A minibinder for the photosystem II protein Psb28

Target, Psb28 from Prochlorococcus marinus: MSSSKINPAIQFYEGVDETAIPEIRLTRSKDGKTGQAIFVFQKPDALSEATTGDITGMTLIDDEGALKTREVKARFLNGEPSAIEATYTWKTESDFERFMRFAERYAKKNGLGYSSK

Starting binder: QKLANYYDLPPGVDLDDDGNVTFAFNGIYDLKTNELTISDVDKKGKKHIKVMDIELFDENGEPDEEAFEKVYEAIEDFRPDSIYFYN

Modelled complex:
């Protein structure tokens, strides 16, 4: 039994795991070195009326550590916040491989399916 | 009206301060010509460009969902490792 394993998680506030499960779309450049992943969270906890702080970034956490991005936007529907869109960008093949290990761990833990083209 | 509609744009699509439509995957859409340009550089250093004529917005300024799906398909065909995780 593992007593020290860090479950894969996504946080918009330090130490607070987001419970909404995002859709994640990613592509790689033709040279295989760079790419982006776009996360979309519908009605996440981070946008609840109970929160008063600004969302300035997103942290992806697993047992290898943390990956961070500041490319985070709240999306509004009829003047009301409804979604968070976050973009994680990598610039090396090694960073892509590191991101994919997080994404696969997160998907496995949360039961996400995936398709590829 | 258009600003409110752009808050519901599909993932990876944004409207910059000048009113241009930009895509996170290095796409730029020209509202005057209805042309989308996607570019990338391959492992050999060769630049690849794809240009599409497509109307992304209807006469009311609303996103055309079928048009945006064609763009995502074109991006996936243009880039080799498109992956989608879903619940």
């Amino acid at each position: 039994m593992s007593s020290s394993k860090i479950n894969p998680a996504i946080q918009f506030y330090e130490g607070v795991d987001e419970t909404a499960i995002p859709e994640i779309r990613l592509t790689r450049s033709k040279d295989g070195k760079t790419g982006q992943a776009i996360f979309v969270f519908q009605k996440p906890d981070a946008l609840s009326e109970a929160t008063t702080g600004d969302i300035t970034g997103m942290t992806l956490i697993d047992d290898e550590g943390a990956l961070k991005t500041r490319e985070v936007k709240a999306r509004f529907l009829n003047g009301e916040p409804s979604a968070i869109e976050a973009t994680y960008t990598w610039k090396t093949e090694s960073d892509f491989e590191r991101f994919m290990r997080f994404a696969e761990r997160y998907a496995k833990k949360n039961g996400l399916g995936y398709s590829s083209k | 009206q258009k600003l409110a509609n752009y808050y519901d744009l599909p993932p990876g699509v944004d409207l910059d301060d000048d009113g241009n439509v930009t895509f996170a995957f290095n796409g730029i859409y020209d509202l005057k010509t209805n042309e989308l340009t996607i570019s990338d550089v391959d492992k050999k250093g060769k630049k690849h460009i794809k240009v599409m004529d497509i109307e992304l917005f209807d006469e009311n300024g609303e996103p055309d969902e079928e048009a945006f799906e064609k763009v995502y398909e074109a991006i996936e065909d243009f880039r080799p490792d498109s992956i989608y995780f879903y619940n």

The site centers on two target strands, Glu23 to Arg28 and Gly113 to Ser116, beside a helix bearing Met100, Ala103 and Ala107. The binder's last strand, Ile83 to Tyr86, makes backbone hydrogen bonds to both strands. All structures and binding effects here are computed, not measured.

Mutations are always in the binder, and each design is built on and compared with the parent sequence, the best so far.

The first design makes R79Y and N87Q, both in loops. Arg79 hydrogen-bonds to target Thr27, and Asn87 rests against target Leu112. The result is a slight predicted gain, and both are kept. Tyr79 meets target Ser29, while the longer Gln87 reaches target Ile21 as well as Leu112, which may help.

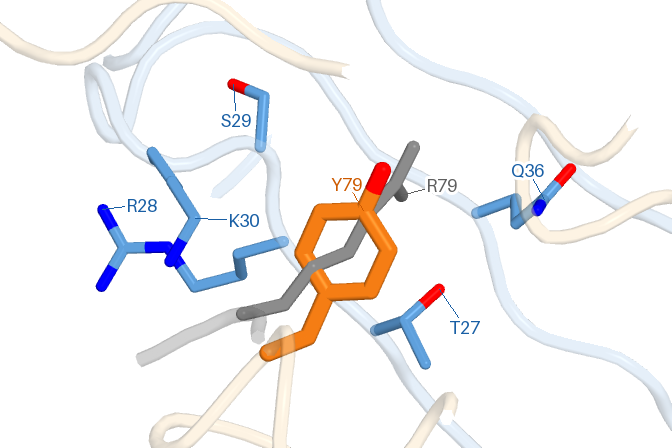
R79Y near target Thr27, Arg28 and Ser29, with the old side chain gray, the new one orange and target residues blue. The close-ups each come from a single predicted structure, whose polar contacts are dashed; the description keeps to bonds found in a majority of the models.

Y79F and Y84R replace that Tyr79 and a strand tyrosine that hydrogen-bonds to target Glu23 and lies against Arg25. Slightly superior by the score, this becomes the parent sequence. Phe79 contacts target Thr27 and Arg28. Arg84 loses the Glu23 bond and puts like charge beside target Arg25, so the contacts do not readily explain the gain.

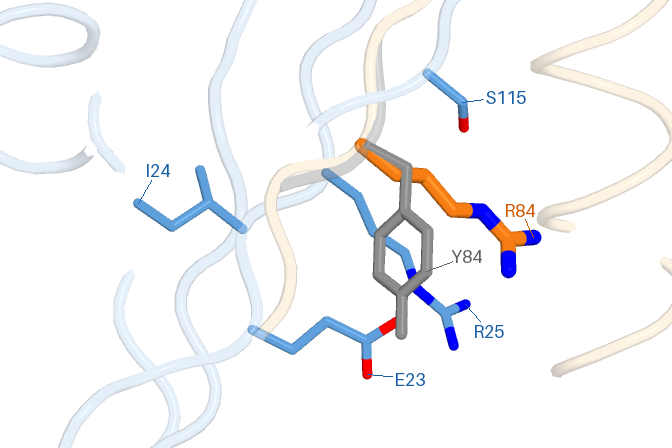
Y84R with target Glu23, Arg25 and Ser115.

Next come G12L, Y72Q, Y86V and Q87I. Gly12 has no steady contact, and helical Tyr72 grazes target Arg25. Tyr86 lies on target Gly113 and Tyr114, and Gln87 on target Ile21 and Leu112. The design greatly underperforms in silico and has no reliable placement. Losing the ring at 86 is one possible cause among four changes.

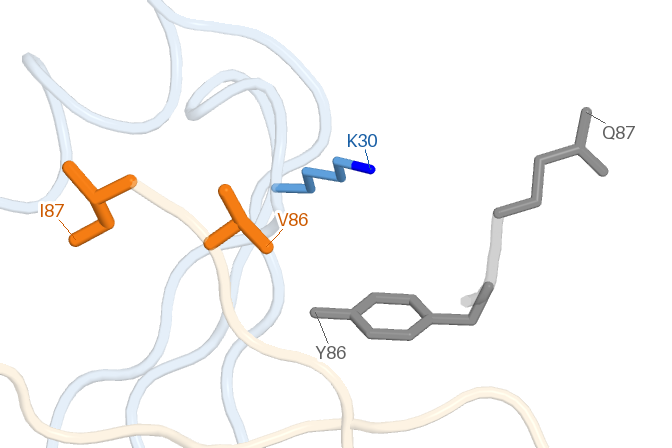
Y86V and Q87I with target Lys30, the old binder laid onto the new pose.

F79Y and I83V alter the ring against target Thr27 and Arg28 and the strand isoleucine against target Met100, Tyr114 and Ser116. This is a predicted loss. Tyr79 touches target Thr27, Ser29 and Lys30. Val83 keeps its backbone bond but no longer reaches target Met100, suggesting that it underfills this hydrophobic spot, though either mutation could be responsible.

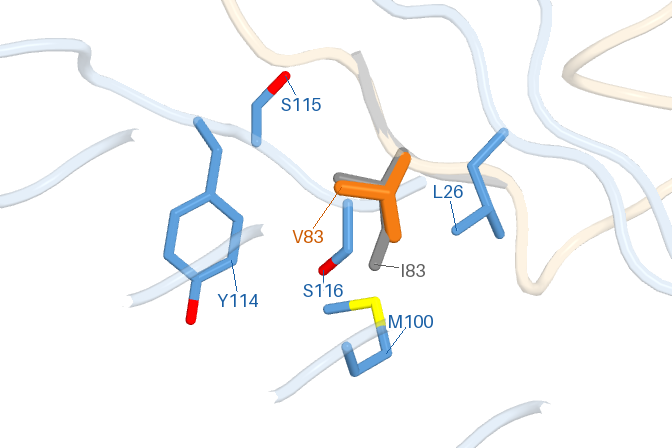
I83V among target Leu26, Met100 and Tyr114.

D42Q changes a strand aspartate touching target Lys30, and Y86N replaces the ring on target Gly113 and Tyr114. The pair is computed to be strongly unfavorable, leaving the binding mode uncertain. A small, polar asparagine probably cannot cover the surface that tyrosine does.

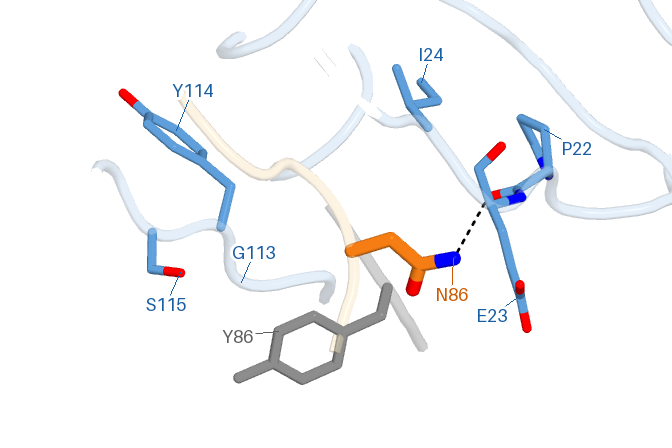
Y86N near target Gly113, Tyr114 and Ser115.

S82Q and F85D follow. Loop residue Ser82 pairs its backbone with target Lys117, and Phe85 nestles among target Ile24, Ala103, Ala107 and Tyr114. The design is far inferior by the score, with no dependable docking. Burying a carboxylate in that nonpolar pocket is likely costly, although S82Q may contribute.

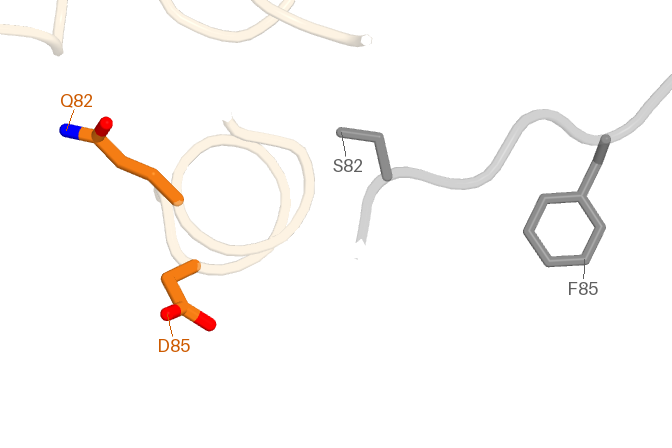
F85D and S82Q, the old binder laid onto the new pose, with no target residue close enough to draw.

S82L and Y86W revisit the serine beside target Lys117 and the tyrosine on target Gly113 and Tyr114. A large predicted loss results, and the binder cannot be placed with confidence. Either larger side chain might crowd the strand pairing.

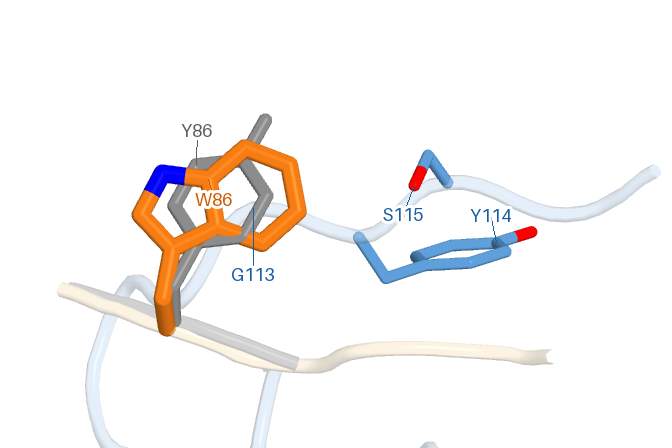
Y86W with target Gly113, Tyr114 and Ser115.

V13A and F25L change a strand valine that brushes target Lys73 and a loop phenylalanine on target Thr27 and Gln36. This design outperforms the parent sequence in silico and replaces it. Ala13 makes no steady contact, while Leu25 keeps both partners and adds target Arg28, Ser29 and Gly35. Branched leucine may fit this surface better than a flat ring, but its effect is not isolated.

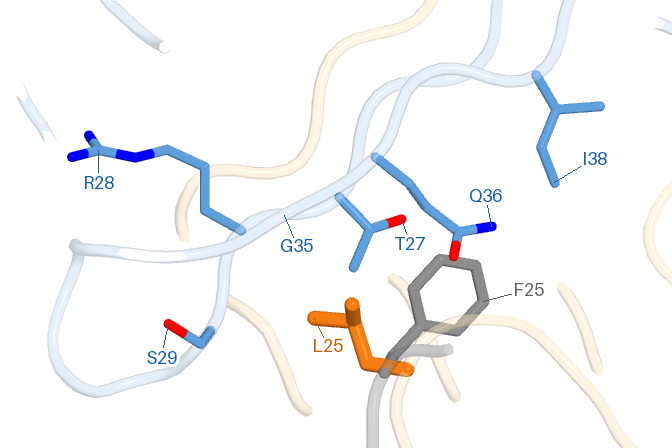
F25L among target Thr27, Arg28, Ser29, Gly35 and Gln36.

T22K and M52V affect strand residues with no lasting target contact. The prediction is essentially unchanged, and neither is kept. The new side chains also stay off the target, which probably explains the tie.

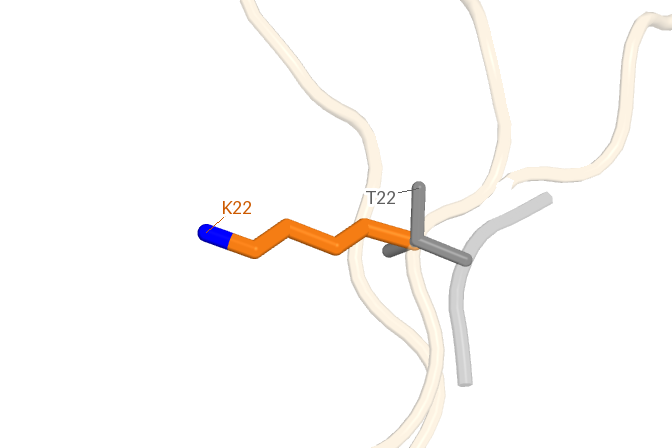
T22K, with no target residue close enough to draw.

The next design combines I54F, S82T, I83E and Q87V. Ile54 is off the interface, Ser82 pairs with target Lys117, Ile83 touches target Met100 and Tyr114, and Gln87 meets target Ile21 and Leu112. It is computed to be highly unfavorable, and no trustworthy pose emerges. Charge at the hydrophobic position 83 is one suspect, and a branched residue at 82 another.

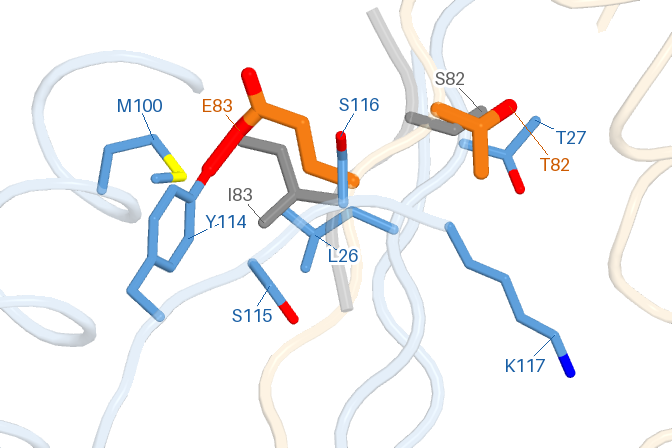
I83E and S82T near target Leu26, Met100, Tyr114 and Lys117.

E65Y and A74V sit in the binder's helix, where neither old residue steadily touches the target. By the score they are level with the parent sequence, which stays. Val74 remains out of contact, and Tyr65 gains a hydrogen bond to target Arg75 that may be too exposed to add much.

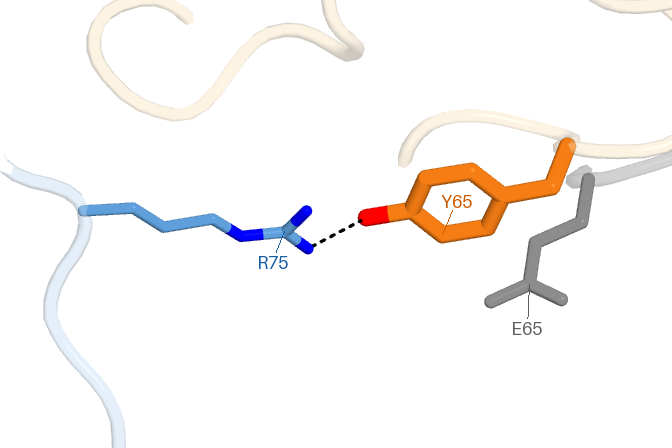
E65Y with target Arg75.

V41W replaces a strand valine skimming target Lys30 and Asp31, and E76D shortens a helix glutamate against target Lys117. The computed effect is about neutral, so neither is carried forward. Both keep the same contacts, and even tryptophan finds little extra surface to use.

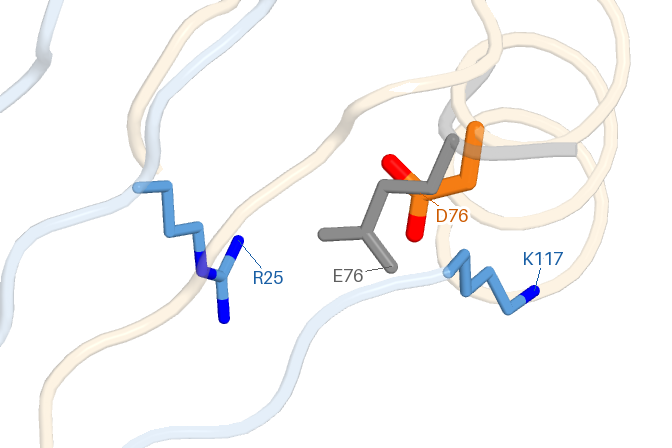
E76D with target Arg25 and Lys117.

E69Y and S82Y change a helix glutamate salt-bridged to target Arg25 and the serine paired with target Lys117. The design underperforms by a wide margin in silico. Tyr69 only grazes Arg25, while Tyr82 keeps its backbone bond and presses on that same target arginine. The lost salt bridge, added bulk at 82, or both could account for this.

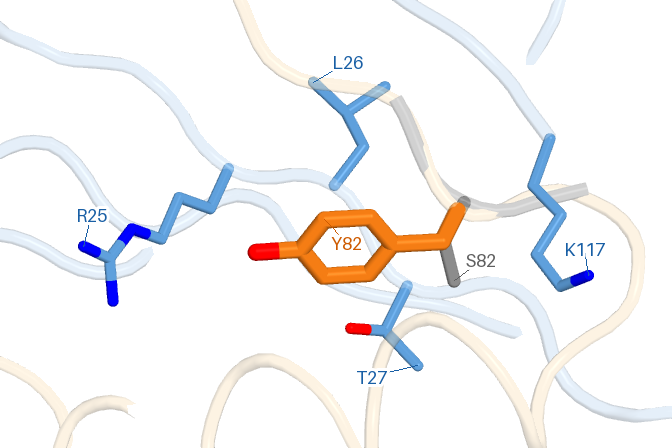
S82Y near target Arg25 and Lys117.

I83E and R84Y replace the isoleucine on target Met100 and Tyr114 and the arginine beside target Arg25. The pair is inferior by the score. Glu83 retains the packing and hydrogen-bonds to target Tyr114, and Tyr84 regains its bond to target Glu23, but binder Glu69 loses its salt bridge. The new bonds may not repay that loss and the cost of burying a charge.

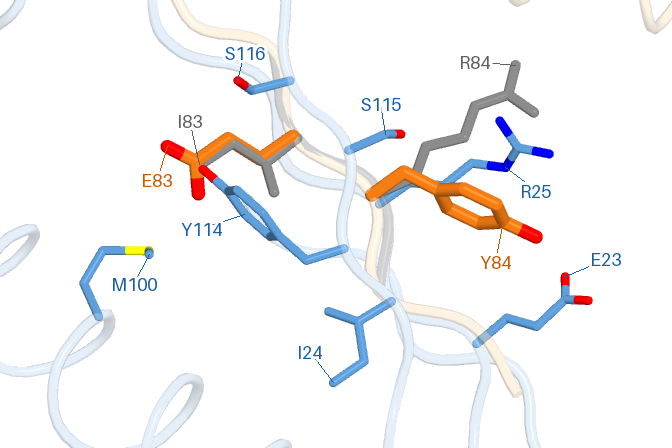
I83E and R84Y with target Glu23, Arg25, Met100 and Tyr114.

Y7E, L25S, E76D and S82W come together. Tyr7 lightly touches target Arg75 and Phe76, Leu25 covers the patch around target Thr27, and Glu76 and Ser82 both meet target Lys117. The predicted loss is large, with no credible placement. E76D was tolerated earlier, so lost packing at 25 or bulk at 82 seems a likelier cause.

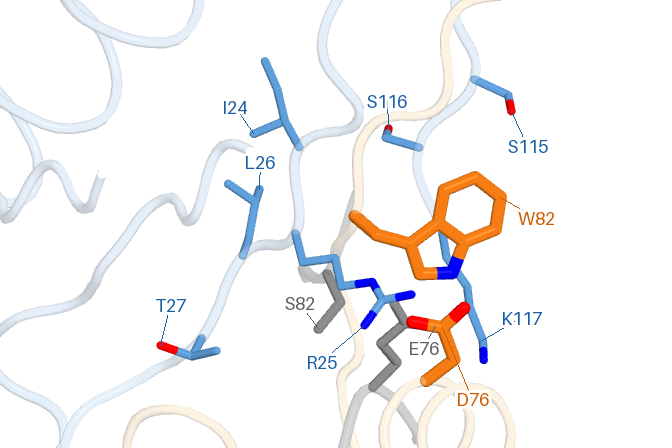
S82W and E76D near target Arg25, Ser116 and Lys117.

D17E, K32V, M52V and Y72Q change two loop residues and a strand residue without steady contacts, plus the helix tyrosine against target Arg25. This is computed to be favorable, and all four are kept. Only Gln72 touches the target, still at Arg25, and the small contact shifts elsewhere offer no clear explanation. Y72Q alone is thus unlikely to have caused the large loss seen alongside Y86V.

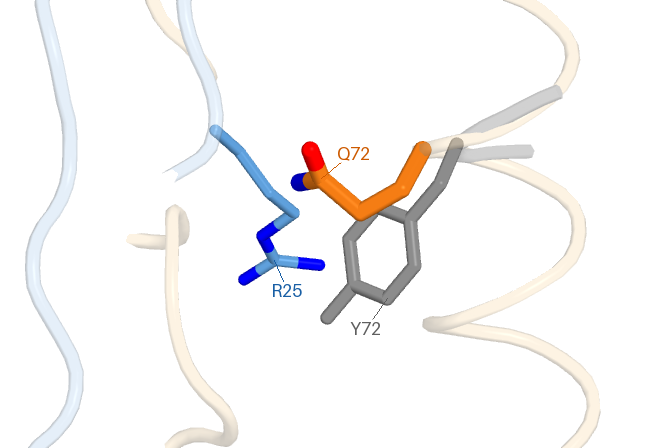
Y72Q with target Arg25.

This last design is the best overall, carrying V13A, D17E, F25L, K32V, M52V, Y72Q, R79F, Y84R and N87Q. It is far superior to the start by the score, and its predicted interface is moderately confident.

Final binder: QKLANYYDLPPGADLDEDGNVTFALNGIYDLVTNELTISDVDKKGKKHIKVVDIELFDENGEPDEEAFEKVQEAIEDFFPDSIRFYQ

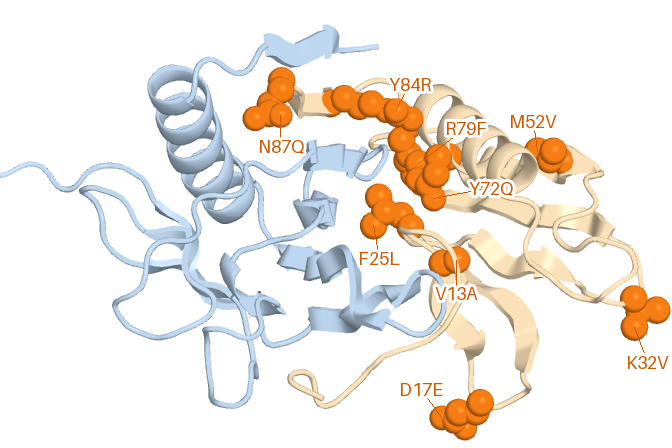
The final complex, target pale blue and binder pale orange, with side chains that differ from the start as orange spheres.

The predictions favor a binder strand whose backbone pairs with target Ile24 and Leu26 on one side and Gly113, Ser115 and Lys117 on the other. Along it, they favor hydrophobic Ile83 reaching target Met100, aromatic Phe85 in the pocket by target Ala103 and Ala107, and Tyr86 over target Gly113 and Tyr114. Position 84 accepts arginine or tyrosine. Around the strand, the preferred design has Leu25 and Phe79 near target Thr27, Gln87 against target Ile21 and Leu112, and acidic Asp14, Glu69 and Asp77 facing target Lys73, Arg25 and Lys117, respectively.

The predictions argue against charge at 83 or 85, a shorter side chain at 83, replacing Tyr86, and enlarging Ser82. Every design altering 82 or 86 shows a large predicted loss, though each of these warnings rests on mutations made in combination.